# Mutating a helical minibinder against HscB

The surface this binder covered on HscB, an Fe-S protein assembly co-chaperone from Buchnera aphidicola, was mostly helical, with aromatic and aliphatic side chains among charged ones. The 87-residue binder faced it mainly with its second and third helices.

Target: MNYFNLFSLPQIFNIDLTVLSKNFYQLQRKFHPDLFYNCSQLIQKKMHNQSVVVNQGYEILKNYLKRAEYLLLLNDINIQDPSYTIYEKNFLIEQFQFYEEIEELKRSSLDFKLYNDLSNRIDFNIRKYELEMENFFILKDWINASNIVRKLYVFKKIKKYLNYLLEK

Starting binder: MSEKEKKEIIEEQMEELIPRLDELIKEIAKSSKAGDKKELLEEAAKVFRELIRLVGDNEEISEEILRSMNRVMVFIRDARKALRKEE

Predicted starting complex, target first:
Amino acid sequence: MNYFNLFSLPQIFNIDLTVLSKNFYQLQRKFHPDLFYNCSQLIQKKMHNQSVVVNQGYEILKNYLKRAEYLLLLNDINIQDPSYTIYEKNFLIEQFQFYEEIEELKRSSLDFKLYNDLSNRIDFNIRKYELEMENFFILKDWINASNIVRKLYVFKKIKKYLNYLLEK
Amino acid sequence: MSEKEKKEIIEEQMEELIPRLDELIKEIAKSSKAGDKKELLEEAAKVFRELIRLVGDNEEISEEILRSMNRVMVFIRDARKALRKEE
């Protein structure tokens, strides 16, 4: 069984998050340990294990990228397997340009206008890739969707690296 | 200059730059002094920028070359990050 079935949701990327949250809380009430304190240890352990699965499924389906990765895994694509990584010229150039701009920003003593401009351009690229990924999921093009998910994880790292400069 | 001649020149330049980067990476990995690492990293970044420019002008780049370039890019990023912690 999979987490989409657990929450009575269609196995698609664009799920109704309000329905997810509603069904999550209903399942949590059903398996709450207070309901089973008078039951055998076998039943209590079984209900506890169900509650853990419900929590794990909620955290995965609630999270935009984890949901995407899980949906790909259900369709036999593991994005964590480096043997399926596709290297694209334009994406490589784009990545390096952002890392060089981050380096230049650091040399500029973290000019706030330059930081905001760079941050906004990274966010624009993230939104662009999100829209592409959603379209590939609609088309059930799992390979191309997986390539976009990998790109989104890369941009998440670039954004984290940029934000790290503000902590220093 | 013909398009065929331009492509051949670009490929020759790339064939010179890739071994240069590999040597720089080896020198950076062997270096124990932060000052030497910093100079070598700046040279590696300069060479890598030229390689990026050539790749941008060439429509047919093998996946093996792109994979190697990604490895170098990640190395430069991580080495710069590590060097800043030492400073």

Nothing was measured in a lab; every structure and outcome came from computation. Each mutant was compared with the working design, the best so far, beginning with the starting binder. Headings name binder residues.

## Phenylalanine 48 to isoleucine, arginine 67 to leucine

Binder Phe48, in helix 2, lay against target Phe96, while Arg67, in helix 3, touched target Tyr87. The mutant was expected to be a weaker binder. Both replacements kept their partners, but Arg49 lost target Phe96, and Glu63 and Leu66 lost target Tyr87. The shorter side chains may have loosened the surrounding fit.

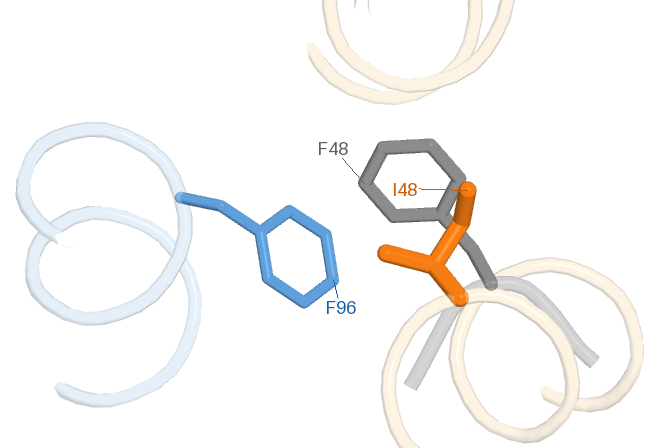
Phenylalanine 48 to isoleucine beside Phe96, with the old side chain gray, the new orange and target residues blue. The close-ups each come from a single predicted structure, whose polar contacts are dashed; a bond that most other predictions lack is treated as absent in the text.

## Arginine 49 to tyrosine, glutamate 59 to phenylalanine, leucine 66 to glutamine, arginine 84 to glutamine

Arg49 touched target Phe96 and paired with Glu100. Loop residue Glu59 grazed target Lys89, and Leu66 covered target Tyr87, Glu88 and Lys89. Arg84 paired with target Glu103 and hydrogen-bonded to Tyr161, but sat near the likewise positive Lys106.

The combination was computed to be highly unfavorable, with no reliable placement. Removing two salt bridges and a hydrophobic contact together may explain it.

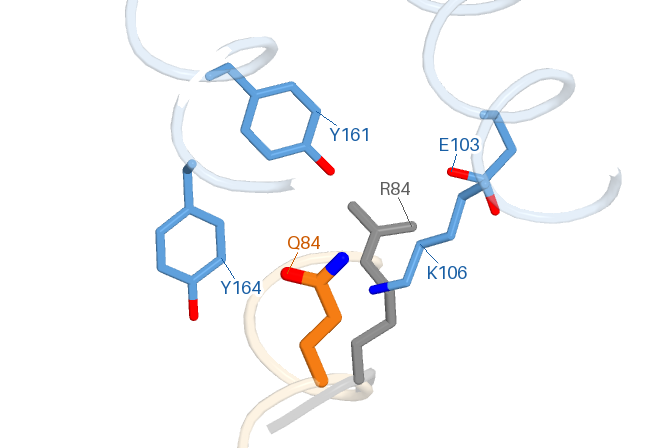
Arginine 84 to glutamine, laid onto the earlier pose, near target Glu103, Lys106 and Tyr161.

## Methionine 73 to alanine, arginine 80 to serine

Midway along helix 3, Met73 nestled against target Leu92, Gln95 and Phe96. Arg80 formed a salt bridge with target Glu100, close to the positive Arg107. A much weaker binder was expected, and the complex was too uncertain to interpret. Alanine might have left a hollow, though either truncation could have mattered.

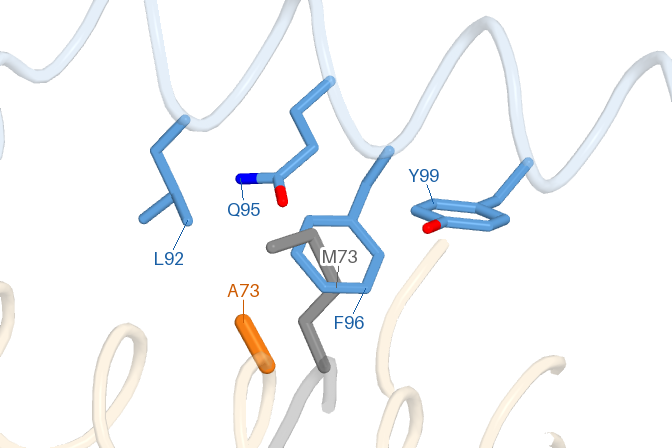
Methionine 73 to alanine among target Leu92, Gln95, Phe96 and Tyr99.

## Leucine 66 to arginine, asparagine 70 to alanine

Both positions touched target Tyr87, with Leu66 also reaching Glu88 and Lys89, and Asn70 reaching Leu92. This pair was computed to be unfavorable. Arg66 hydrogen-bonded to the target backbone at Tyr87, but both replacements now touched only that residue, and Met69 lost target Leu92. One new bond apparently could not repay the lost packing.

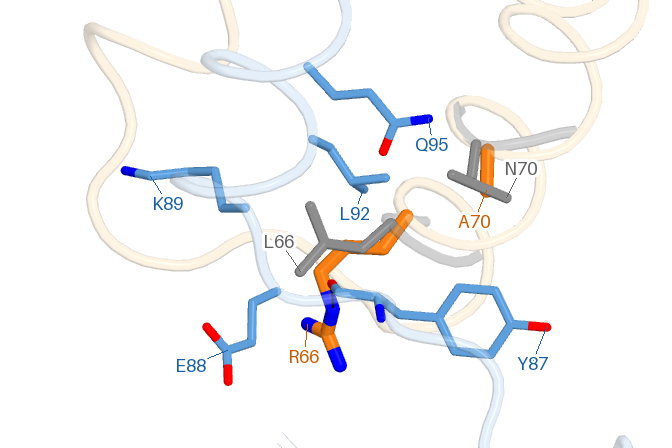
Leucine 66 to arginine and asparagine 70 to alanine near target Tyr87, Lys89 and Leu92.

## Valine 55 to alanine, arginine 80 to serine, lysine 81 to isoleucine, arginine 84 to valine

Val55, in helix 2, touched target Lys89. Late in helix 3, Lys81 leaned on target Tyr161, while Arg80 and Arg84 paired with target glutamates near positive charges. The mutant was expected to be a stronger binder and became the working design, with all four mutations carried forward.

Ala55 added a backbone hydrogen bond to target Lys89, and Ser80 hydrogen-bonded to target Tyr99. Ile81 met target Lys157 and Tyr161, while Val84 reached target Tyr161, Tyr164, Leu165 and Lys168. Binder Asp78 gained a salt bridge with target Lys157. Nonpolar packing and less charge repulsion plausibly outweighed the lost salt bridges, although no mutation was isolated.

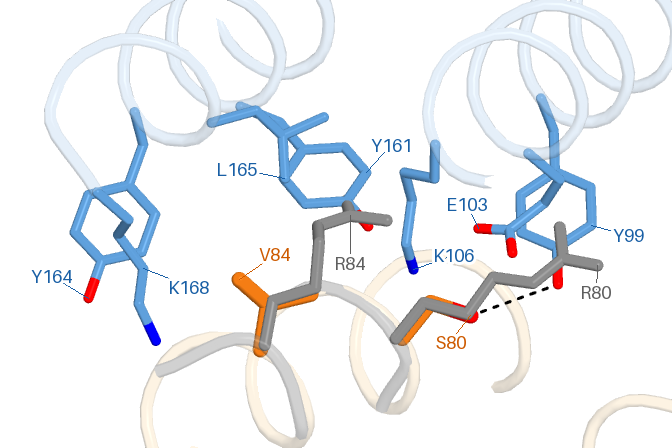
Arginine 84 to valine and arginine 80 to serine near target Tyr99, Tyr161 and Tyr164, with the old binder laid onto the new pose.

## Phenylalanine 48 to isoleucine, arginine 49 to glutamine, methionine 73 to leucine, isoleucine 76 to phenylalanine

Phe48, Arg49 and Met73 all touched target Phe96, with Arg49 also paired to Glu100. Met73 and Ile76 met target Tyr99. The set was computed to be strongly unfavorable and gave no trustworthy pose. Reshaping so much around two target rings probably spoiled the fit.

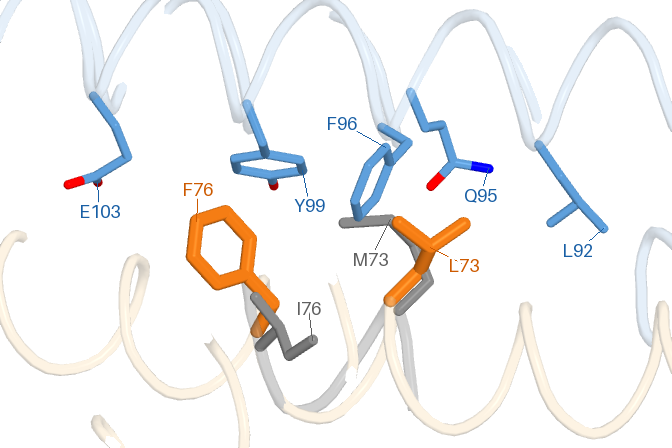
Methionine 73 to leucine and isoleucine 76 to phenylalanine near target Phe96 and Tyr99.

## Isoleucine 52 to leucine, leucine 66 to glutamate

Ile52, in helix 2, rested on target Ile93 and Phe96, and Leu66 on target Lys89. The expectation was a weaker binder. Leu52 kept both partners, whereas Glu66 only skimmed target Tyr87, Glu88 and Lys89. Replacing a hydrophobic side chain with an acid near target Glu88 seemed the likelier cost.

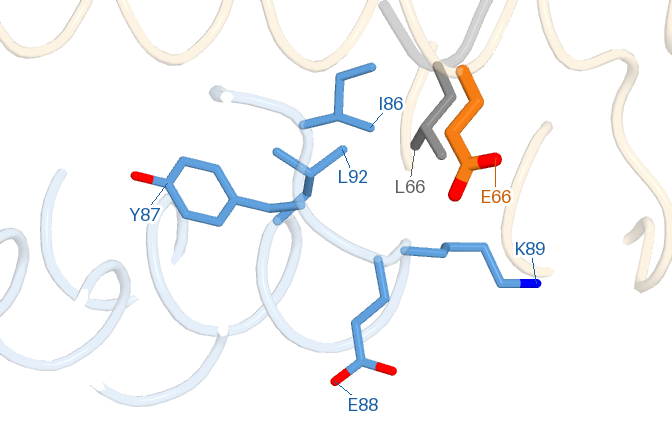
Leucine 66 to glutamate near target Tyr87, Glu88 and Lys89.

## Phenylalanine 48 to arginine, isoleucine 52 to tryptophan, glutamate 59 to proline, aspartate 78 to phenylalanine

Phe48 and Ile52 shared target Phe96, Glu59 brushed target Lys89, and Asp78 paired with target Lys157. This mutant was expected to be a far weaker binder and could not be placed with confidence. Charge and bulk on a hydrophobic patch, a stiffened loop and a missing salt bridge were all possible causes.

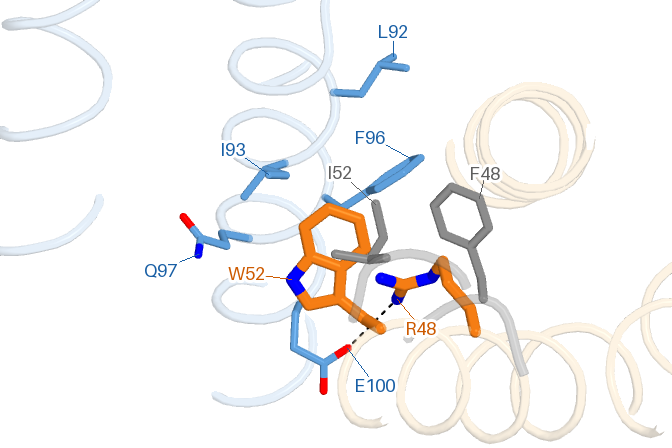
Isoleucine 52 to tryptophan and phenylalanine 48 to arginine near target Ile93 and Phe96.

## Methionine 73 to arginine, arginine 77 to histidine

Met73 spanned target Leu92, Gln95, Phe96 and Tyr99. Arg77 hydrogen-bonded to target Gln95 and lay against the like-charged Lys157. The mutations were computed to be unfavorable. His77 reached target Lys157, Ile158 and Tyr161, but Arg73 kept only Gln95, suggesting that a charged group suited methionine's largely nonpolar site poorly.

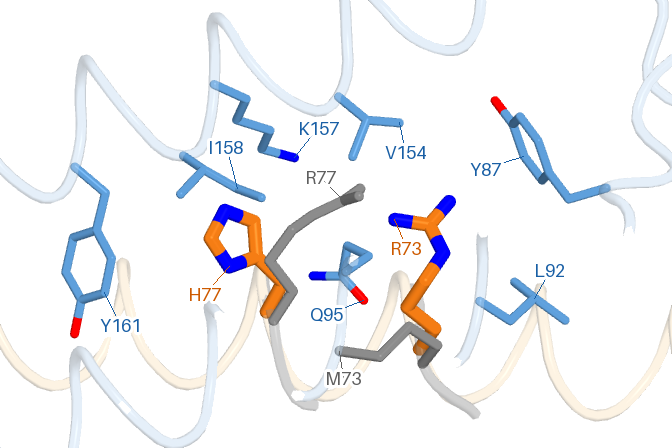
Methionine 73 to arginine and arginine 77 to histidine near target Gln95, Lys157 and Tyr161.

## Asparagine 70 to serine, methionine 73 to alanine, arginine 77 to glycine, lysine 85 to leucine

Along helix 3, Asn70 touched target Tyr87 and Leu92, Met73 filled the site beside target Phe96, Arg77 bonded to target Gln95, and Lys85 met target Tyr164. A weaker binder was expected. Ser70 touched target Ile86 and Tyr87, and Leu85 kept Tyr164, but Ala73 and Gly77 made only glancing contacts. The helix's middle had probably lost its grip, and glycine may also have destabilized it.

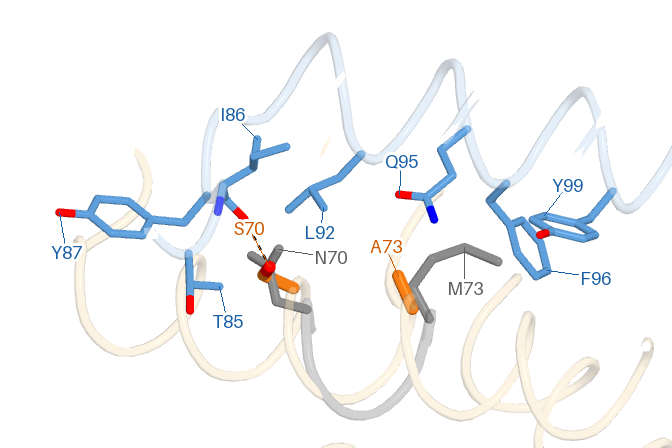
Asparagine 70 to serine and methionine 73 to alanine near target Tyr87, Leu92 and Phe96.

## Isoleucine 52 to leucine, glutamate 63 to tryptophan

Ile52 sat on target Ile93 and Phe96, while Glu63, early in helix 3, had no stable partner. The pair was computed to be roughly neutral and was not kept. Leu52 preserved its contacts, and Trp63 reached target Tyr87 without evident benefit. This pointed further to Glu66 as the earlier liability.

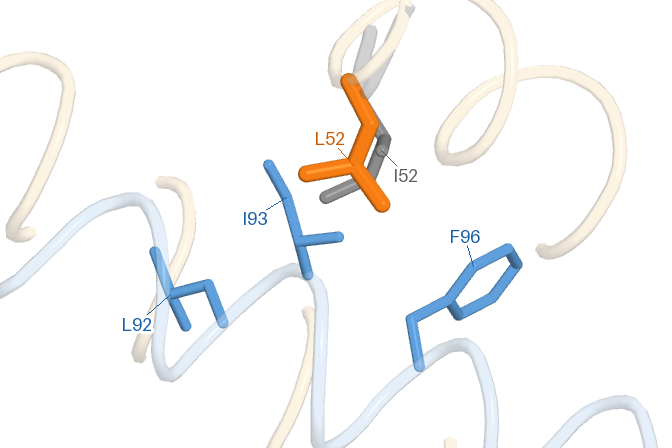
Isoleucine 52 to leucine beside target Leu92, Ile93 and Phe96.

## Asparagine 70 to serine, methionine 73 to alanine

These neighbors shared target Leu92, with Asn70 also on Tyr87 and Met73 on Gln95, Phe96 and Tyr99. Together the mutations were computed to be unfavorable. Ser70 retained target Tyr87, while Ala73 hardly reached even Gln95. Binder Arg49 also lost target Phe96, consistent with a hollowed-out center.

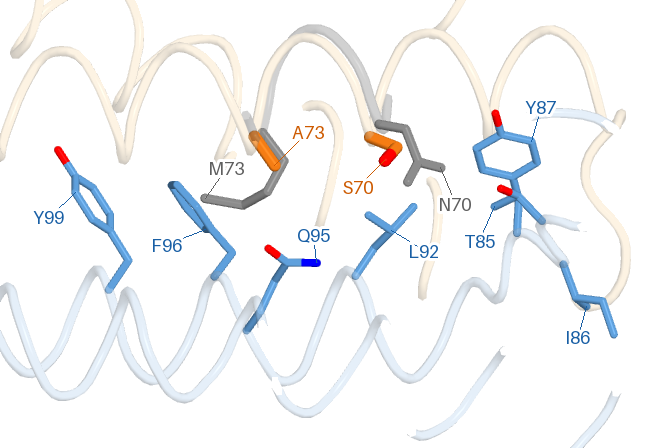
Asparagine 70 to serine and methionine 73 to alanine near target Tyr87, Gln95 and Phe96.

## Methionine 69 to glutamine, lysine 85 to histidine

Met69 made only faint contact with target Leu92, and Lys85 lay on target Tyr164. The mutant was expected to be a much weaker binder, with no dependable pose. Those modest contacts did not explain so large a drop.

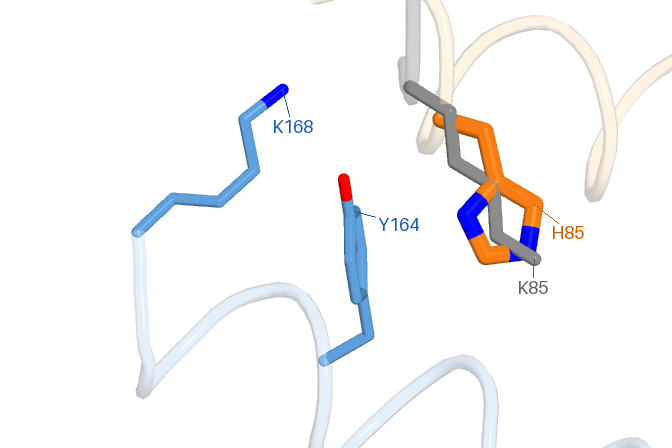
Lysine 85 to histidine near target Tyr164 and Lys168.

## Asparagine 58 to aspartate, glutamate 59 to tryptophan, leucine 66 to methionine, arginine 77 to phenylalanine

Asn58 made a backbone hydrogen bond to target Lys89, which Glu59 grazed and Leu66 leaned on. Arg77 met target Gln95 and Lys157. Expected binding strength stayed about the same, so the working design stood.

Trp59 took over the backbone bond from position 58. Met66 covered target Tyr87, Glu88, Lys89 and Leu92, and Phe77 contacted target Gln95, Tyr99, Ile158 and Tyr161. The broader packing may merely have offset losses such as Arg77's hydrogen bond.

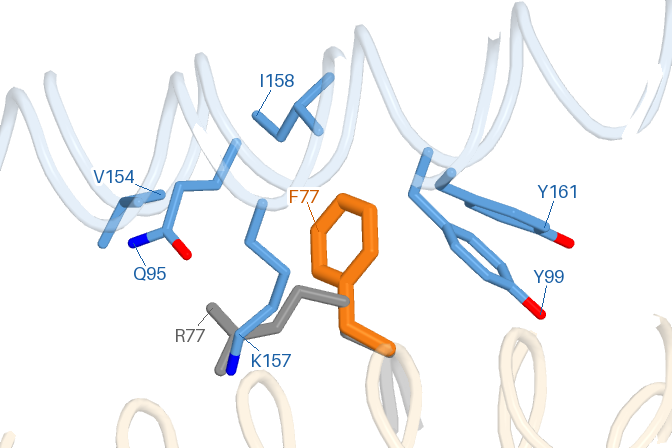
Arginine 77 to phenylalanine among target Gln95, Tyr99, Ile158 and Tyr161.

## Isoleucine 52 to leucine, glutamate 87 to arginine

Ile52 touched target Ile93 and Phe96, and the binder's terminal Glu87 just reached target Lys168. The mutations were computed to make little difference and were dropped. Leu52 again kept both partners, while binder Arg87 found none, suggesting that the tip contributed little.

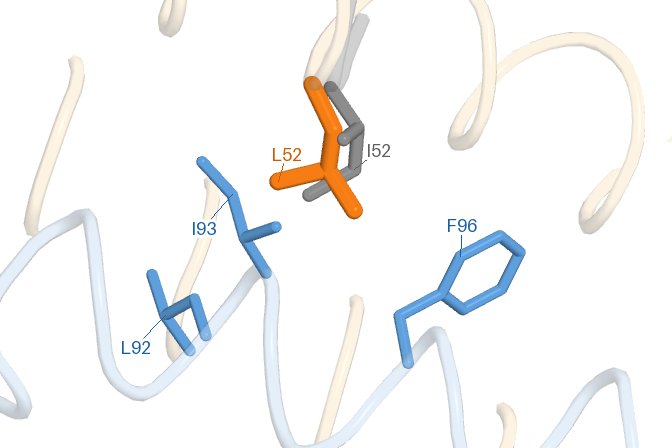
Isoleucine 52 to leucine against target Ile93 and Phe96.

## Glutamate 59 to arginine, arginine 67 to tyrosine

Glu59 skirted target Lys89, and Arg67 had no lasting contact in the working design. The mutant was expected to bind about as well and was not adopted. Tyr67 found target Ile86, while backbone bonding to target Lys89 moved from Asn58 to Gly56, Asp57 and Arg59. The loop seemed to swap contacts without net gain.

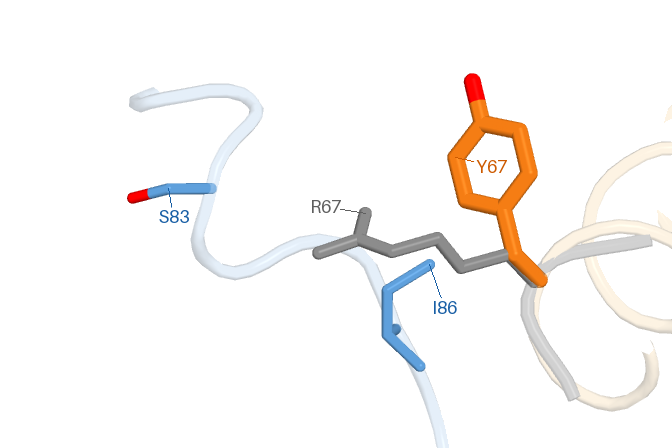
Arginine 67 to tyrosine near target Ser83 and Ile86.

## Asparagine 70 to serine, valine 74 to aspartate

Asn70 touched target Tyr87 and Leu92, while Val74, a turn along helix 3, had no consistent partner. This mutant was expected to be a stronger binder, and both mutations were kept. Ser70 held only target Tyr87 and Asp74 scarcely met target Gln95, so the contacts did not explain the gain. The result did suggest that Ala73 was the main problem in the earlier Ser70 mutants.

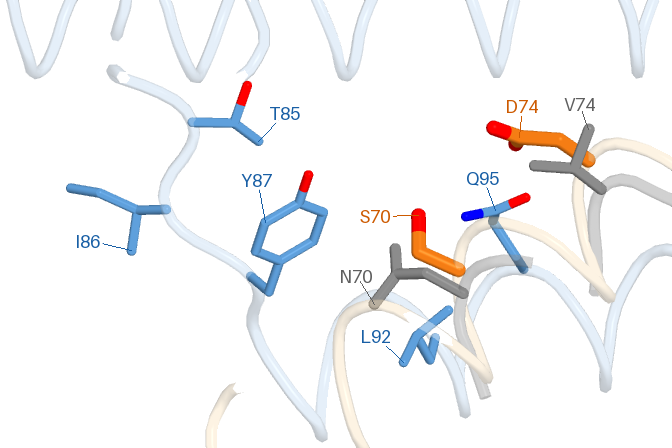
Asparagine 70 to serine and valine 74 to aspartate near target Tyr87, Leu92 and Gln95.

## What this target wants from a binder

That last mutant was the best overall, carrying Ala55, Ser70, Asp74, Ser80, Ile81 and Val84 in a confidently predicted complex.

Final binder: MSEKEKKEIIEEQMEELIPRLDELIKEIAKSSKAGDKKELLEEAAKVFRELIRLAGDNEEISEEILRSMSRVMDFIRDASIALVKEE

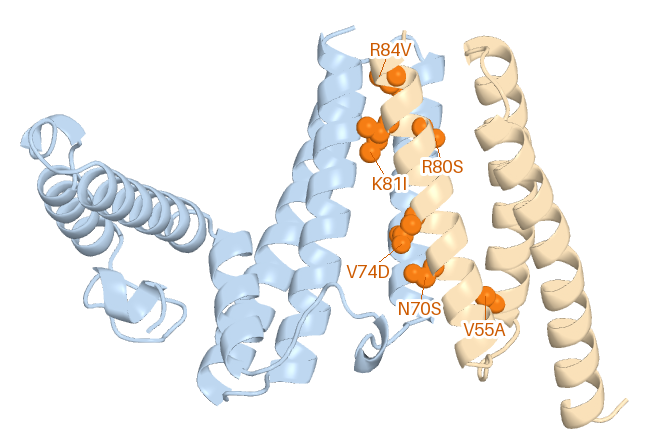
The final complex, with the target pale blue, the binder pale orange and side chains differing from the start as orange spheres.

The predictions favored a hydrophobic center, with binder Phe48, isoleucine or leucine at 52, and Met73 around target Phe96. Every mutant replacing Phe48 or Met73 fared worse, though always with other mutations present. Binder position 66 appeared to suit leucine or methionine beside target Lys89, which the nearby loop held through backbone hydrogen bonding.

Late in helix 3, the favored combination was a small polar Ser80 at target Tyr99 with branched nonpolar Ile81 and Val84 on target Tyr161 and Tyr164. The best design also kept salt bridges from Arg49 to target Glu100 and from Asp78 to target Lys157.

The predictions argued against shrinking or charging position 73, placing polar or charged side chains at 66, and reshaping several contacts around target Phe96 at once. Added aromatic contacts at the edges brought no clear predicted gain.